# A nanobody against an AsnC family protein

The target was an AsnC family protein from Jannaschia.

Target sequence: MNCVFVQIRCKPATAYKVAEAIALREIHSELYSTSGEYDLLVKLYIPKDKDVGLYINDNLLDIEGIERTLTTLTFRTF

Starting nanobody, numbered sequentially rather than by an antibody scheme: QVQLAESGGGLVQAGGSLRLSCAASGRTSGGFILGWFRQAPGKERDFVAGILSVDGKTYYADSVKGRFTITRDNYKNTLYLQMDSLKPEDTAVYYCKGYWWDDSSGKLHTVWGQGTLVTVSS

Predicted structure:
């Protein structure tokens, strides 16, 4: 499993709807409401045999209300 | 803290009906009840039905489509599952699941009810 973080910017007044849709899909390990340029932070575990970009596209990006995402891959902890 | 409580389980013959309820109590703001899951003996907990609070869109597992109906009373903060045409394979402990925001961390936390047993006899 690869640990990946996705920051999500939502259209105005849609952050709770997007969060509910993520929760319904049960794809997140952790989900946070955040301030700044992005509204949500999602921690995901992705199977190592899956393409990360396709996995996120297929499981996240079709949710109505998502305006923009920023994906952060992880390699090691320090 | 928020607590979820299921009710309405029991023993029913195949072809019968039951209505489950899930009520939130305690700190009920800042979260939502998402839906229903079930766990049959010796099996993993499986999704049954869900409903989005913002637009009321519903989702069902294929095994229950056309037989089960999920609804929500937003005023009472209560989720319902109407189960019709019950089969012995529907026998399980039924749990409601919700998510609540932690104001201090911003984290979305999972909340489960204690479960209600549904037994469908042949």
């Amino acid at each position: 499993m690869n640990c990946v973080f996705v920051q999500i910017r939502c259209k105005p007044a849609t952050a709770y709807k997007v969060a509910e849709a993520i929760a319904l899909r049960e794809i997140h390990s952790e989900l946070y409401s955040t301030s700044g340029e992005y509204d949500l932070l999602v921690k995901l575990y992705i199977p190592k045999d899956k393409d990360v970009g396709l996995y996120i596209n297929d499981n996240l990006l079709d949710i109505e209300g998502i305006e923009r995402t920023l994906t952060t891959l992880t390699f090691r902890t320090f | 803290q928020v607590q979820l409580a299921e009710s309405g389980g029991g023993l029913v013959q195949a072809g019968g009906s039951l209505r489950l309820s899930c009520a939130a109590s305690g700190r009920t703001s800042g979260g939502f009840i998402l839906g229903w899951f079930r766990q049959a003996p010796g099996k993993e907990r499986d999704f049954v039905a869900g409903i989005l609070s913002v637009d009321g869109k519903t989702y069902y597992a294929d095994s229950v489509k056309g037989r089960f109906t999920i609804t929500r009373d937003n005023y009472k903060n209560t989720l319902y599952l109407q189960m019709d045409s019950l089969k012995p394979e529907d026998t399980a402990v039924y749990y409601c699941k919700g998510y609540w925001w932690d104001d201090s961390s911003g984290k979305l936390h999972t909340v489960w009810g204690q479960g209600t047993l549904v037994t469908v006899s042949s």

All structures and outcomes here are a model's predictions, plausible but never checked by experiment.

## CDR2, CDR3 and the target's helix

The first variant carried G56N and K57E in the binder's CDR2, where neither Gly56 nor Lys57 had a lasting contact with the target. In the model, the pair seemed to leave complex formation about unaffected. Asn56 and Glu57 found no steady partners either, which probably explains the tie. The starting design remained the reference, the design each new variant was built on and compared with.

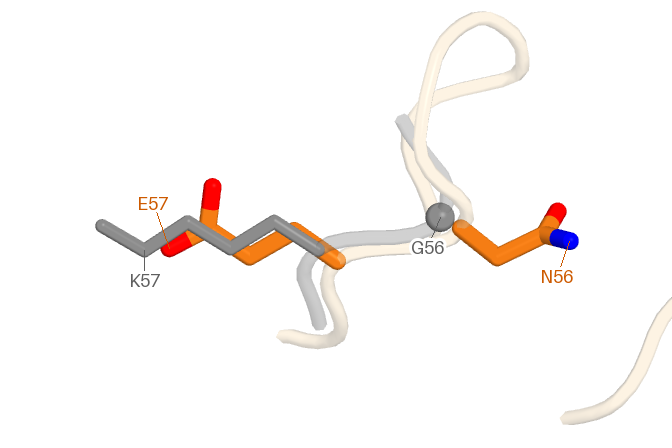
G56N and K57E, with no target residue near enough to draw; close-ups show old side chains in gray, new ones in orange and target residues in blue. Each close-up shows one of several predicted models, with close polar atoms joined by dashes; the text goes by what most predictions agree on, which may be fewer bonds.

Next came L52V and W101Y. The binder's Leu52 had rested against the target's Glu20 and Leu24, while Trp101 in CDR3 lay across target Tyr16, Ala19, Tyr32 and Ser33. Grafting these swaps onto the reference greatly loosened its predicted grip. The model could no longer place the binder reliably. Both replacements were smaller, so either may have left a gap.

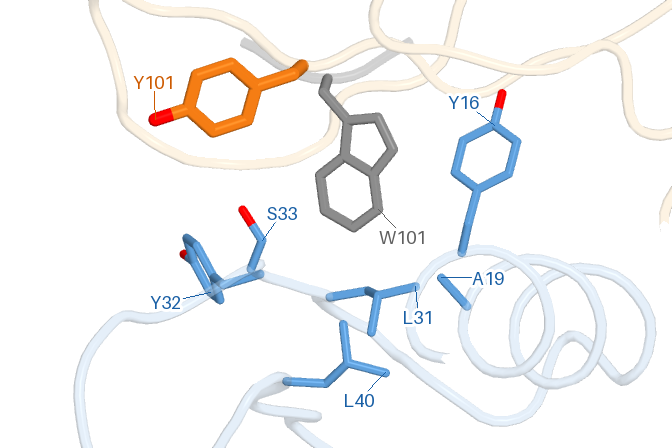
W101Y with target Tyr16, Ala19, Leu31, Tyr32, Ser33 and Leu40.

Y59E and T110D replaced the binder's Tyr59, which leaned on target Leu24, and Thr110, which had no regular partner. For this variant, we'd expect binding to be much stronger, and it became the reference. Asp110 hydrogen-bonded to target His28, while Glu59 only grazed Leu24. The binder's Lys97 gained a hydrogen bond to the backbone of target Ala23, and its Leu34 moved from target Leu24 to Glu20, although Phe32 and Tyr99 each gave up some packing. A carboxylate is a good acceptor for a histidine, making Asp110 a plausible contributor, but neither swap was tested alone.

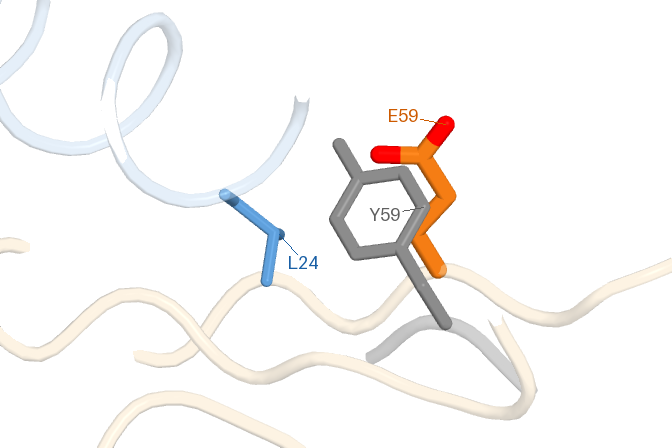
Y59E beside target Leu24.

## Around the target's Glu20 and Glu26

S53K, K97E, Y99I and K107L were tried together. The binder's Ser53 and Tyr99 had hydrogen-bonded to target Glu20, Lys97 had formed a salt bridge with target Glu26, and Lys107 had lain along target Glu30 and Tyr32. Given these swaps, predicted binding dropped steeply. No dependable pose emerged. The variant removed hydrogen-bond donors from an acidic surface and put a negative charge where Glu26 had met a positive one, so several causes were possible.

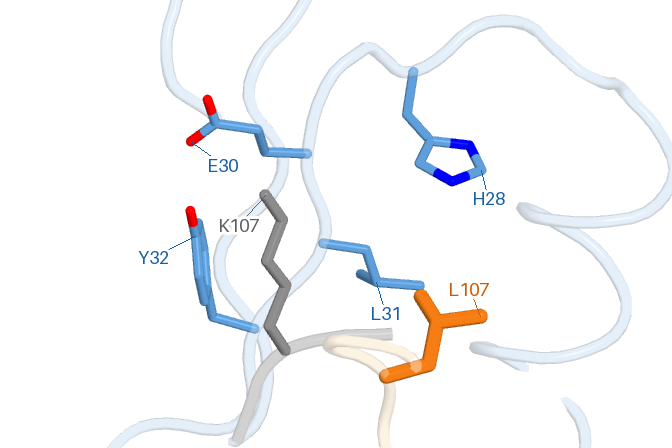
K107L with target His28, Glu30, Leu31 and Tyr32.

Consider G50R and V54I, at binder positions that had brushed target Leu24 and rested on target Lys17, respectively. The computed affinity was sharply lowered. Ile54 kept the Lys17 contact, but Arg50 only skimmed target Leu24, Arg25 and Glu26. The binder shifted, and its framework residues Phe37 and Phe47 lost their hold on Glu26 and Leu24. A long arginine probably did not fit the space left by a glycine.

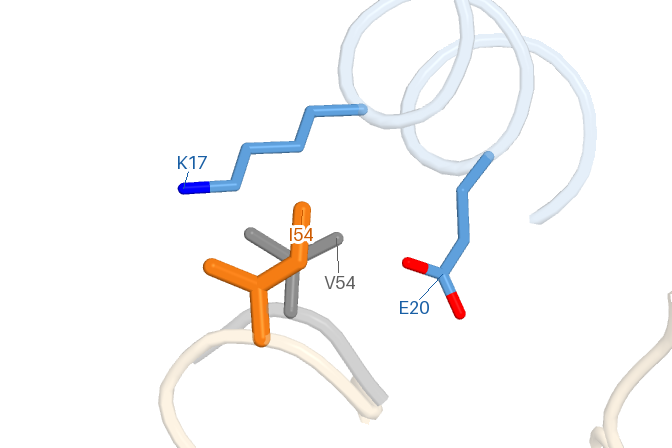
V54I near target Lys17 and Glu20, with the old binder overlaid on the new pose.

## The target's strand and His28

K57R and L108Y came next. The binder's Lys57 had only a faint contact with target Glu64, whereas Leu108 nestled against target Ala23 and Leu31 and shared a backbone hydrogen bond with Leu31. The likely effect was much weaker binding. The model gave no trustworthy arrangement. Since K57R kept its charge, the likelier cause was a rigid tyrosine ring disturbing a site that suited leucine.

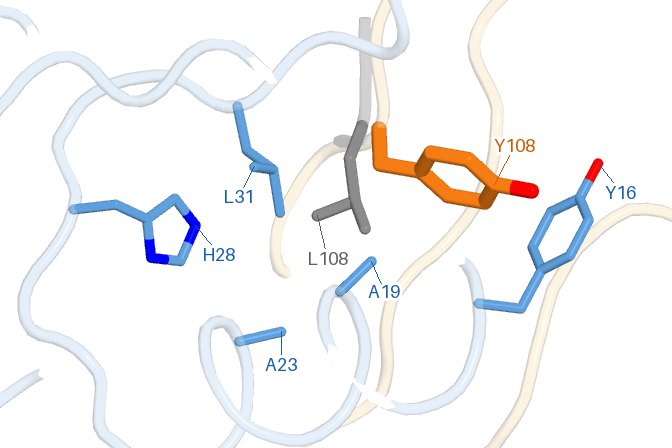
L108Y among target Tyr16, Ala19, Ala23, His28 and Leu31.

E59G and D110F changed the binder's Glu59, at the edge of target Leu24, and Asp110, the partner of target His28. Relative to the reference, they seemed to strongly disfavor complex formation in the model. Gly59 made no lasting contact, and Phe110 settled against target Ala23 without the His28 hydrogen bond. The binder's Leu108 lost Ala23, and its Trp112 lost target Glu26. The ring may have displaced useful packing while sacrificing a polar link.

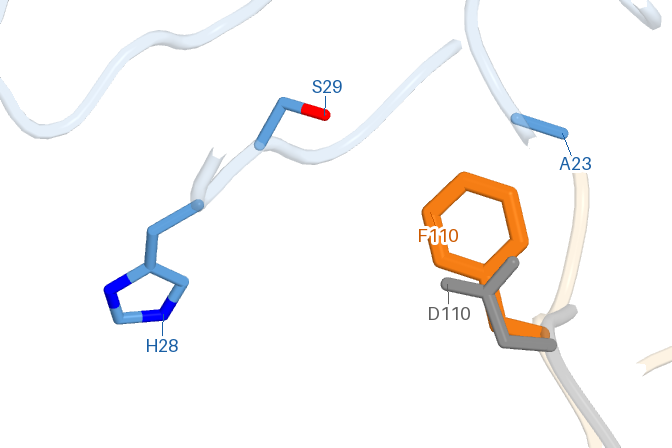
D110F with target Ala23, His28 and Ser29.

L34R replaced a CDR1 leucine lying against target Glu20, and D110P replaced the same His28 partner. Adding these to the reference greatly loosened its modelled grip. Arg34 made a salt bridge with target Glu26 and a hydrogen bond to the backbone of target Leu24, but Pro110 had no steady partner. The pose shifted, pulling the binder's Phe37, Phe47 and Leu52 off their packing sites. An attractive new salt bridge apparently could not pay for the contacts lost around it.

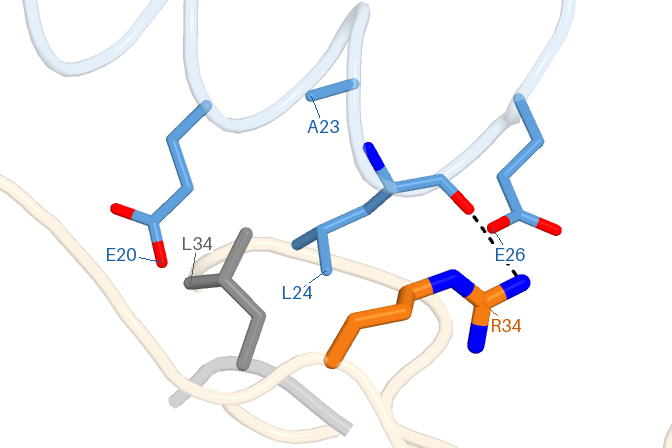
L34R with target Glu20, Ala23, Leu24 and Glu26.

## The helix from Tyr16 to Leu24

The next variant combined L34F, G50S, D55P and E59D. On the binder, Leu34 had contacted target Glu20, Gly50 and Glu59 had brushed target Leu24, and Asp55 had formed a salt bridge with target Lys17. We'd expect its binding to be far weaker than the reference's. Its position on the target was unresolved. Added bulk at 34 and 50, loss of the salt bridge, or a proline constraining CDR2 could each have contributed.

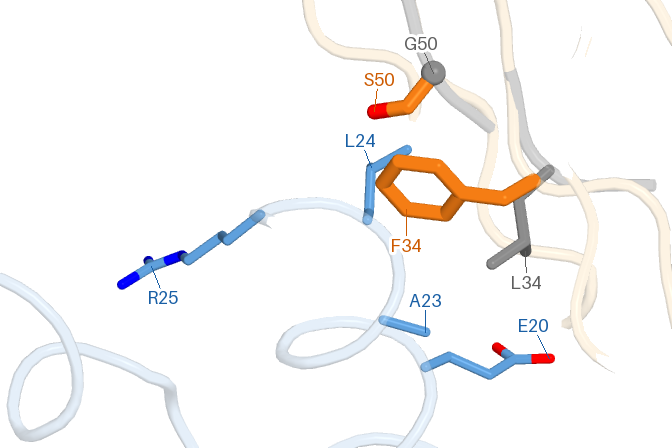
L34F and G50S near target Glu20, Ala23, Leu24 and Arg25, overlaid on the reference pose.

L52W and W101Q revisited the binder's Leu52, against target Glu20, and Trp101, against target Tyr16, Ala19 and Ser33. With these swaps, predicted binding fell heavily. No convincing complex formed. Glutamine lacks the broad ring with which tryptophan spanned helix and strand. However, position 101 had again changed alongside 52, so their effects could not be separated.

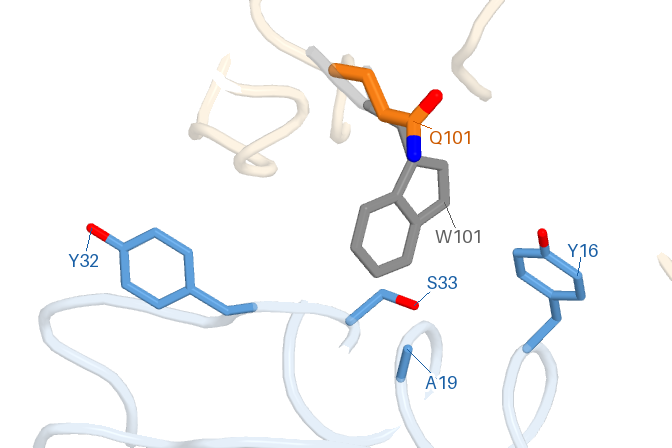
W101Q near target Tyr16, Ala19, Tyr32 and Ser33, overlaid on the reference pose.

Take V54G and K97L. The binder's Val54 had rested on target Lys17, and Lys97 had linked target Glu26 with the backbone of Ala23. The modelled affinity was greatly lowered, and the pose was uncertain. Leucine could make neither of lysine's polar bonds, a shortcoming that would also fit the earlier K97E result. Losing valine's packing may have added to the cost.

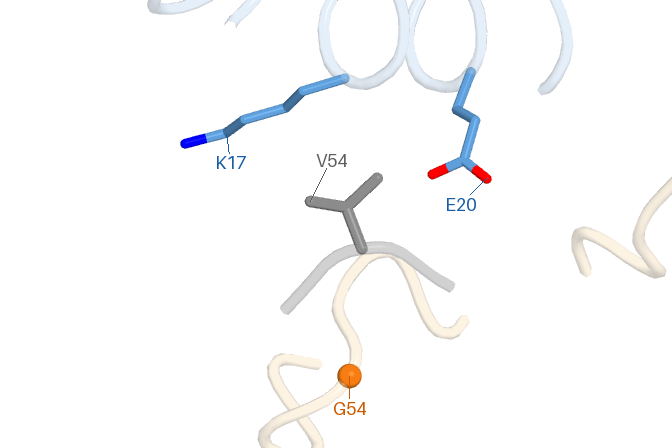
V54G near target Lys17 and Glu20, overlaid on the reference pose.

## Glu20 and Leu31 on the target

L34F, L52I and S53F altered binder residues gathered around target Glu20, while L108F altered the one against target Ala23 and Leu31. The likely effect was that binding got much weaker. The model found no reliable fit. The added rings may have crowded the interface, and even isoleucine, which branches closer to the backbone than leucine, may have fitted differently.

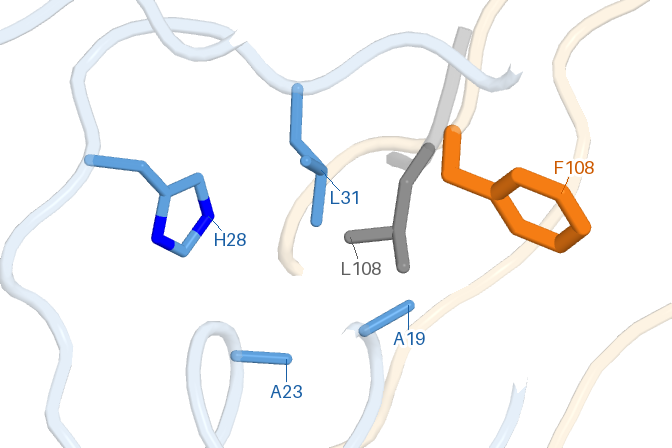
L108F near target Ala19, Ala23, His28 and Leu31, overlaid on the reference pose.

L52M, Y99A, L108E and D110E followed. The binder's Leu52 and Tyr99 had met target Glu20, Leu108 had met target Ala23 and Leu31, and Asp110 had bonded to target His28. Together the swaps seemed to disfavor the predicted complex strongly. No credible pose was left to inspect. Alanine could not supply tyrosine's hydrogen bond, and glutamate at 108 would put a charge against nonpolar side chains, both plausible costs.

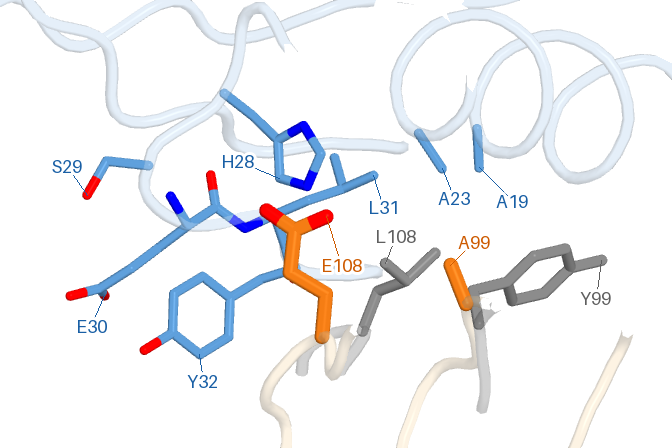
L108E and Y99A near target Ala19, Ala23 and His28 through Tyr32, overlaid on the reference pose.

## CDR2 and the target's Lys17

S53F and D55L replaced the binder's Ser53, which bonded to target Glu20 through both backbone and side chain, and Asp55, which paired with target Lys17. Grafting them on loosened the predicted grip considerably. The binder had no well-defined placement. Two nonpolar side chains now stood where polar ones had met charges, and the lost Lys17 salt bridge, also removed by D55P, may have mattered most.

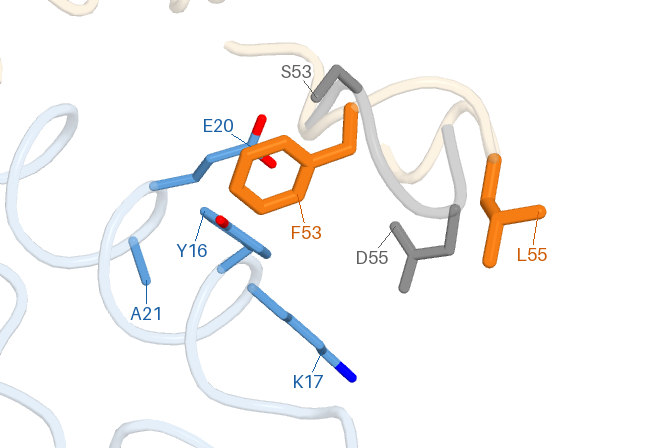
S53F and D55L near target Tyr16, Lys17, Glu20 and Ala21, overlaid on the reference pose.

F32E, S53W, K57E and E59Y made up the next variant. Besides Ser53 with its bonds to target Glu20, they changed the binder's Phe32, Lys57 and Glu59, which only brushed target Glu20, Glu64 and Leu24, respectively. Here we'd expect stronger binding, and all four swaps entered the reference. Glu57 formed a salt bridge with target Lys17, which the binder's Leu52 now touched too. Trp53 kept only the backbone bond to Glu20, showing that a large ring could be accommodated there, while Glu32 and Tyr59 stayed marginal. The new bridge was a plausible source of the gain, although K57E had made no such contact in the first variant, so its value may depend on its surroundings.

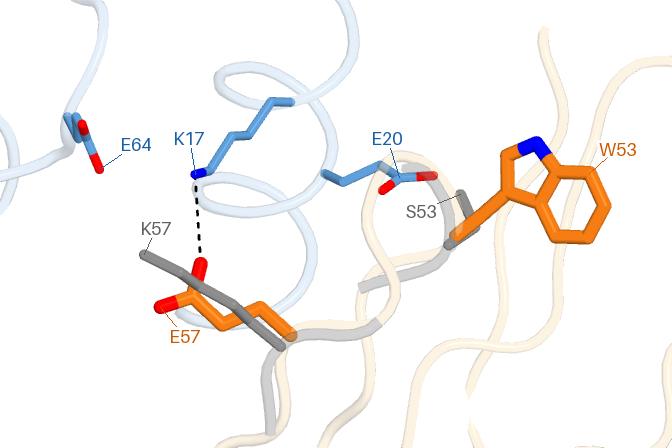
S53W and K57E with target Lys17, Glu20 and Glu64.

## CDR3 along the strand, with its helix-facing neighbors

L34N and K107R changed the binder's Leu34, against target Glu20, and Lys107, along target Glu30 and Tyr32. Given this pair, predicted binding dropped. Arg107 preserved the strand contacts and the binder's Tyr99 picked up target Ala23, but Asn34 only grazed Glu20 and Leu24. The loss of leucine's nonpolar packing was the more evident explanation.

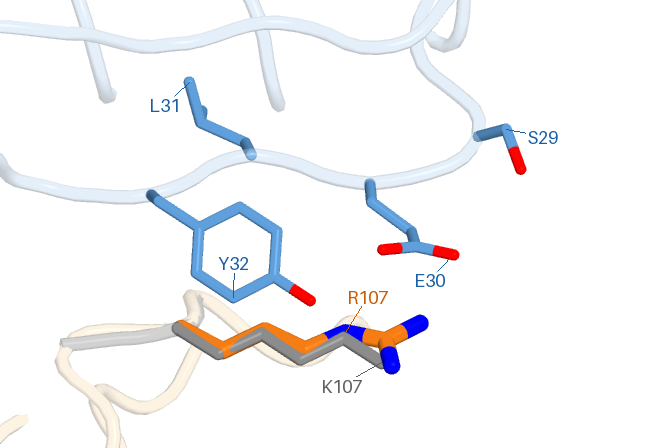
K107R with target Ser29, Glu30, Leu31 and Tyr32.

Consider W53S and S105T. The binder's Trp53 had bonded to target Glu20 through its backbone, and Ser105 had lightly touched target Tyr32. The computed affinity was raised, and this variant became the reference. Ser53 regained its side-chain hydrogen bond to Glu20, while Thr105 remained peripheral. The restored hydroxyl probably helped, though its effect was not isolated.

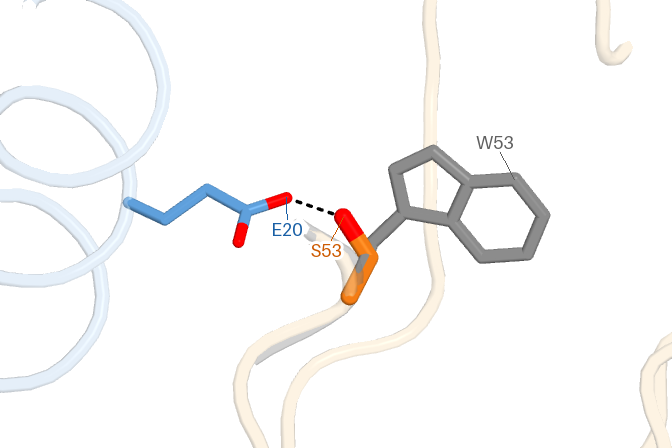
W53S beside target Glu20.

L52Y, S53A, Y99T and L108S were then combined. The binder's Leu52 had lain against target Lys17 and Glu20, Ser53 and Tyr99 had hydrogen-bonded to Glu20, and Leu108 had covered target Ala23 and Leu31. The likely effect was far weaker binding. The model could not settle on a complex. Alanine has no hydroxyl, threonine lacks tyrosine's reach, and serine covers little nonpolar surface, so several supports probably failed together.

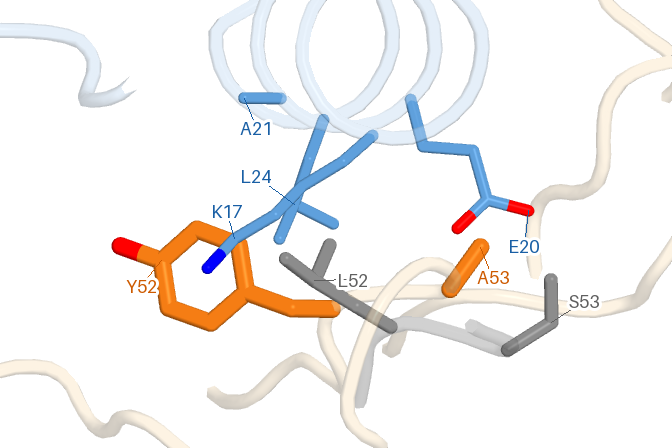
L52Y and S53A near target Lys17, Glu20, Ala21 and Leu24, overlaid on the reference pose.

G106L and K107Y altered the binder's Gly106, whose backbone bonded to that of target Ser33, and Lys107, which lay along target Glu30 and Tyr32. Relative to the reference, they seemed to strongly disfavor complex formation in the model. Yet those contacts persisted, and Leu106 even added packing against Ser33, so the contacts did not explain the result. Loop strain without glycine, or loss of a positive charge near Glu30, might have been responsible.

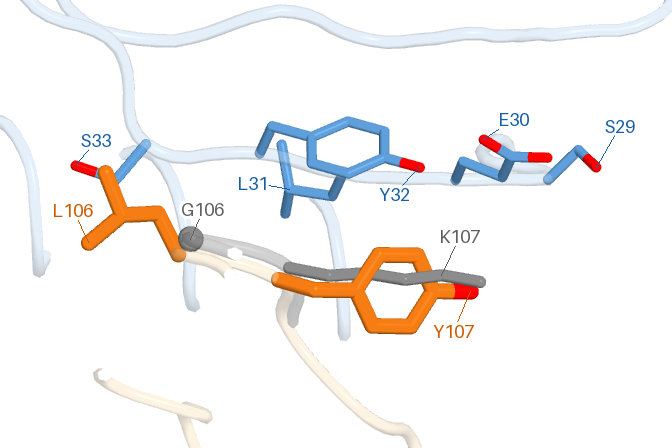
G106L and K107Y with target Ser29 through Ser33.

## What this target asks of a binder

The best design overall was the reference that emerged from W53S and S105T. It differed from the start by F32E, K57E, S105T and T110D, with much stronger predicted binding and a confidently modelled interface.

Final sequence: QVQLAESGGGLVQAGGSLRLSCAASGRTSGGEILGWFRQAPGKERDFVAGILSVDGETYYADSVKGRFTITRDNYKNTLYLQMDSLKPEDTAVYYCKGYWWDDSTGKLHDVWGQGTLVTVSS

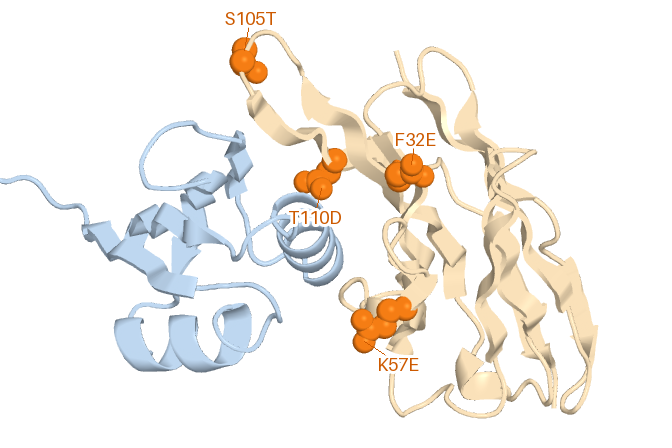
The final complex, with the target in pale blue, the binder in pale orange and side chains that differ from the start as orange spheres.

Because swaps always came in groups, the preference at any single position is an inference. The predictions favored matching the target's charged and polar side chains: binder Asp55 and Glu57 for target Lys17, the hydroxyls of Ser53 and Tyr99 for target Glu20, Lys97 for target Glu26, and Asp110 for target His28.

They also favored well-fitted nonpolar packing. That meant leucines at binder positions 34 and 52 and valine at 54 against the helix, Trp101 spanning helix and strand, and Leu108 against target Ala23 and Leu31. The framework's Phe37, Phe47 and Trp112 covered the region of target Leu24 and Glu26. Along the target's strand, the favored CDR3 kept Gly106 and Leu108 for backbone hydrogen bonds, with Lys107 between them.

Binder positions 32, 59 and 105 made little contact and looked more tolerant. The predictions argued against enlarging Gly50 or Gly106, changing the size or shape of the interface leucines and Trp101, removing the partners of the target's charges, or gaining a new contact at the price of shifting the whole binder.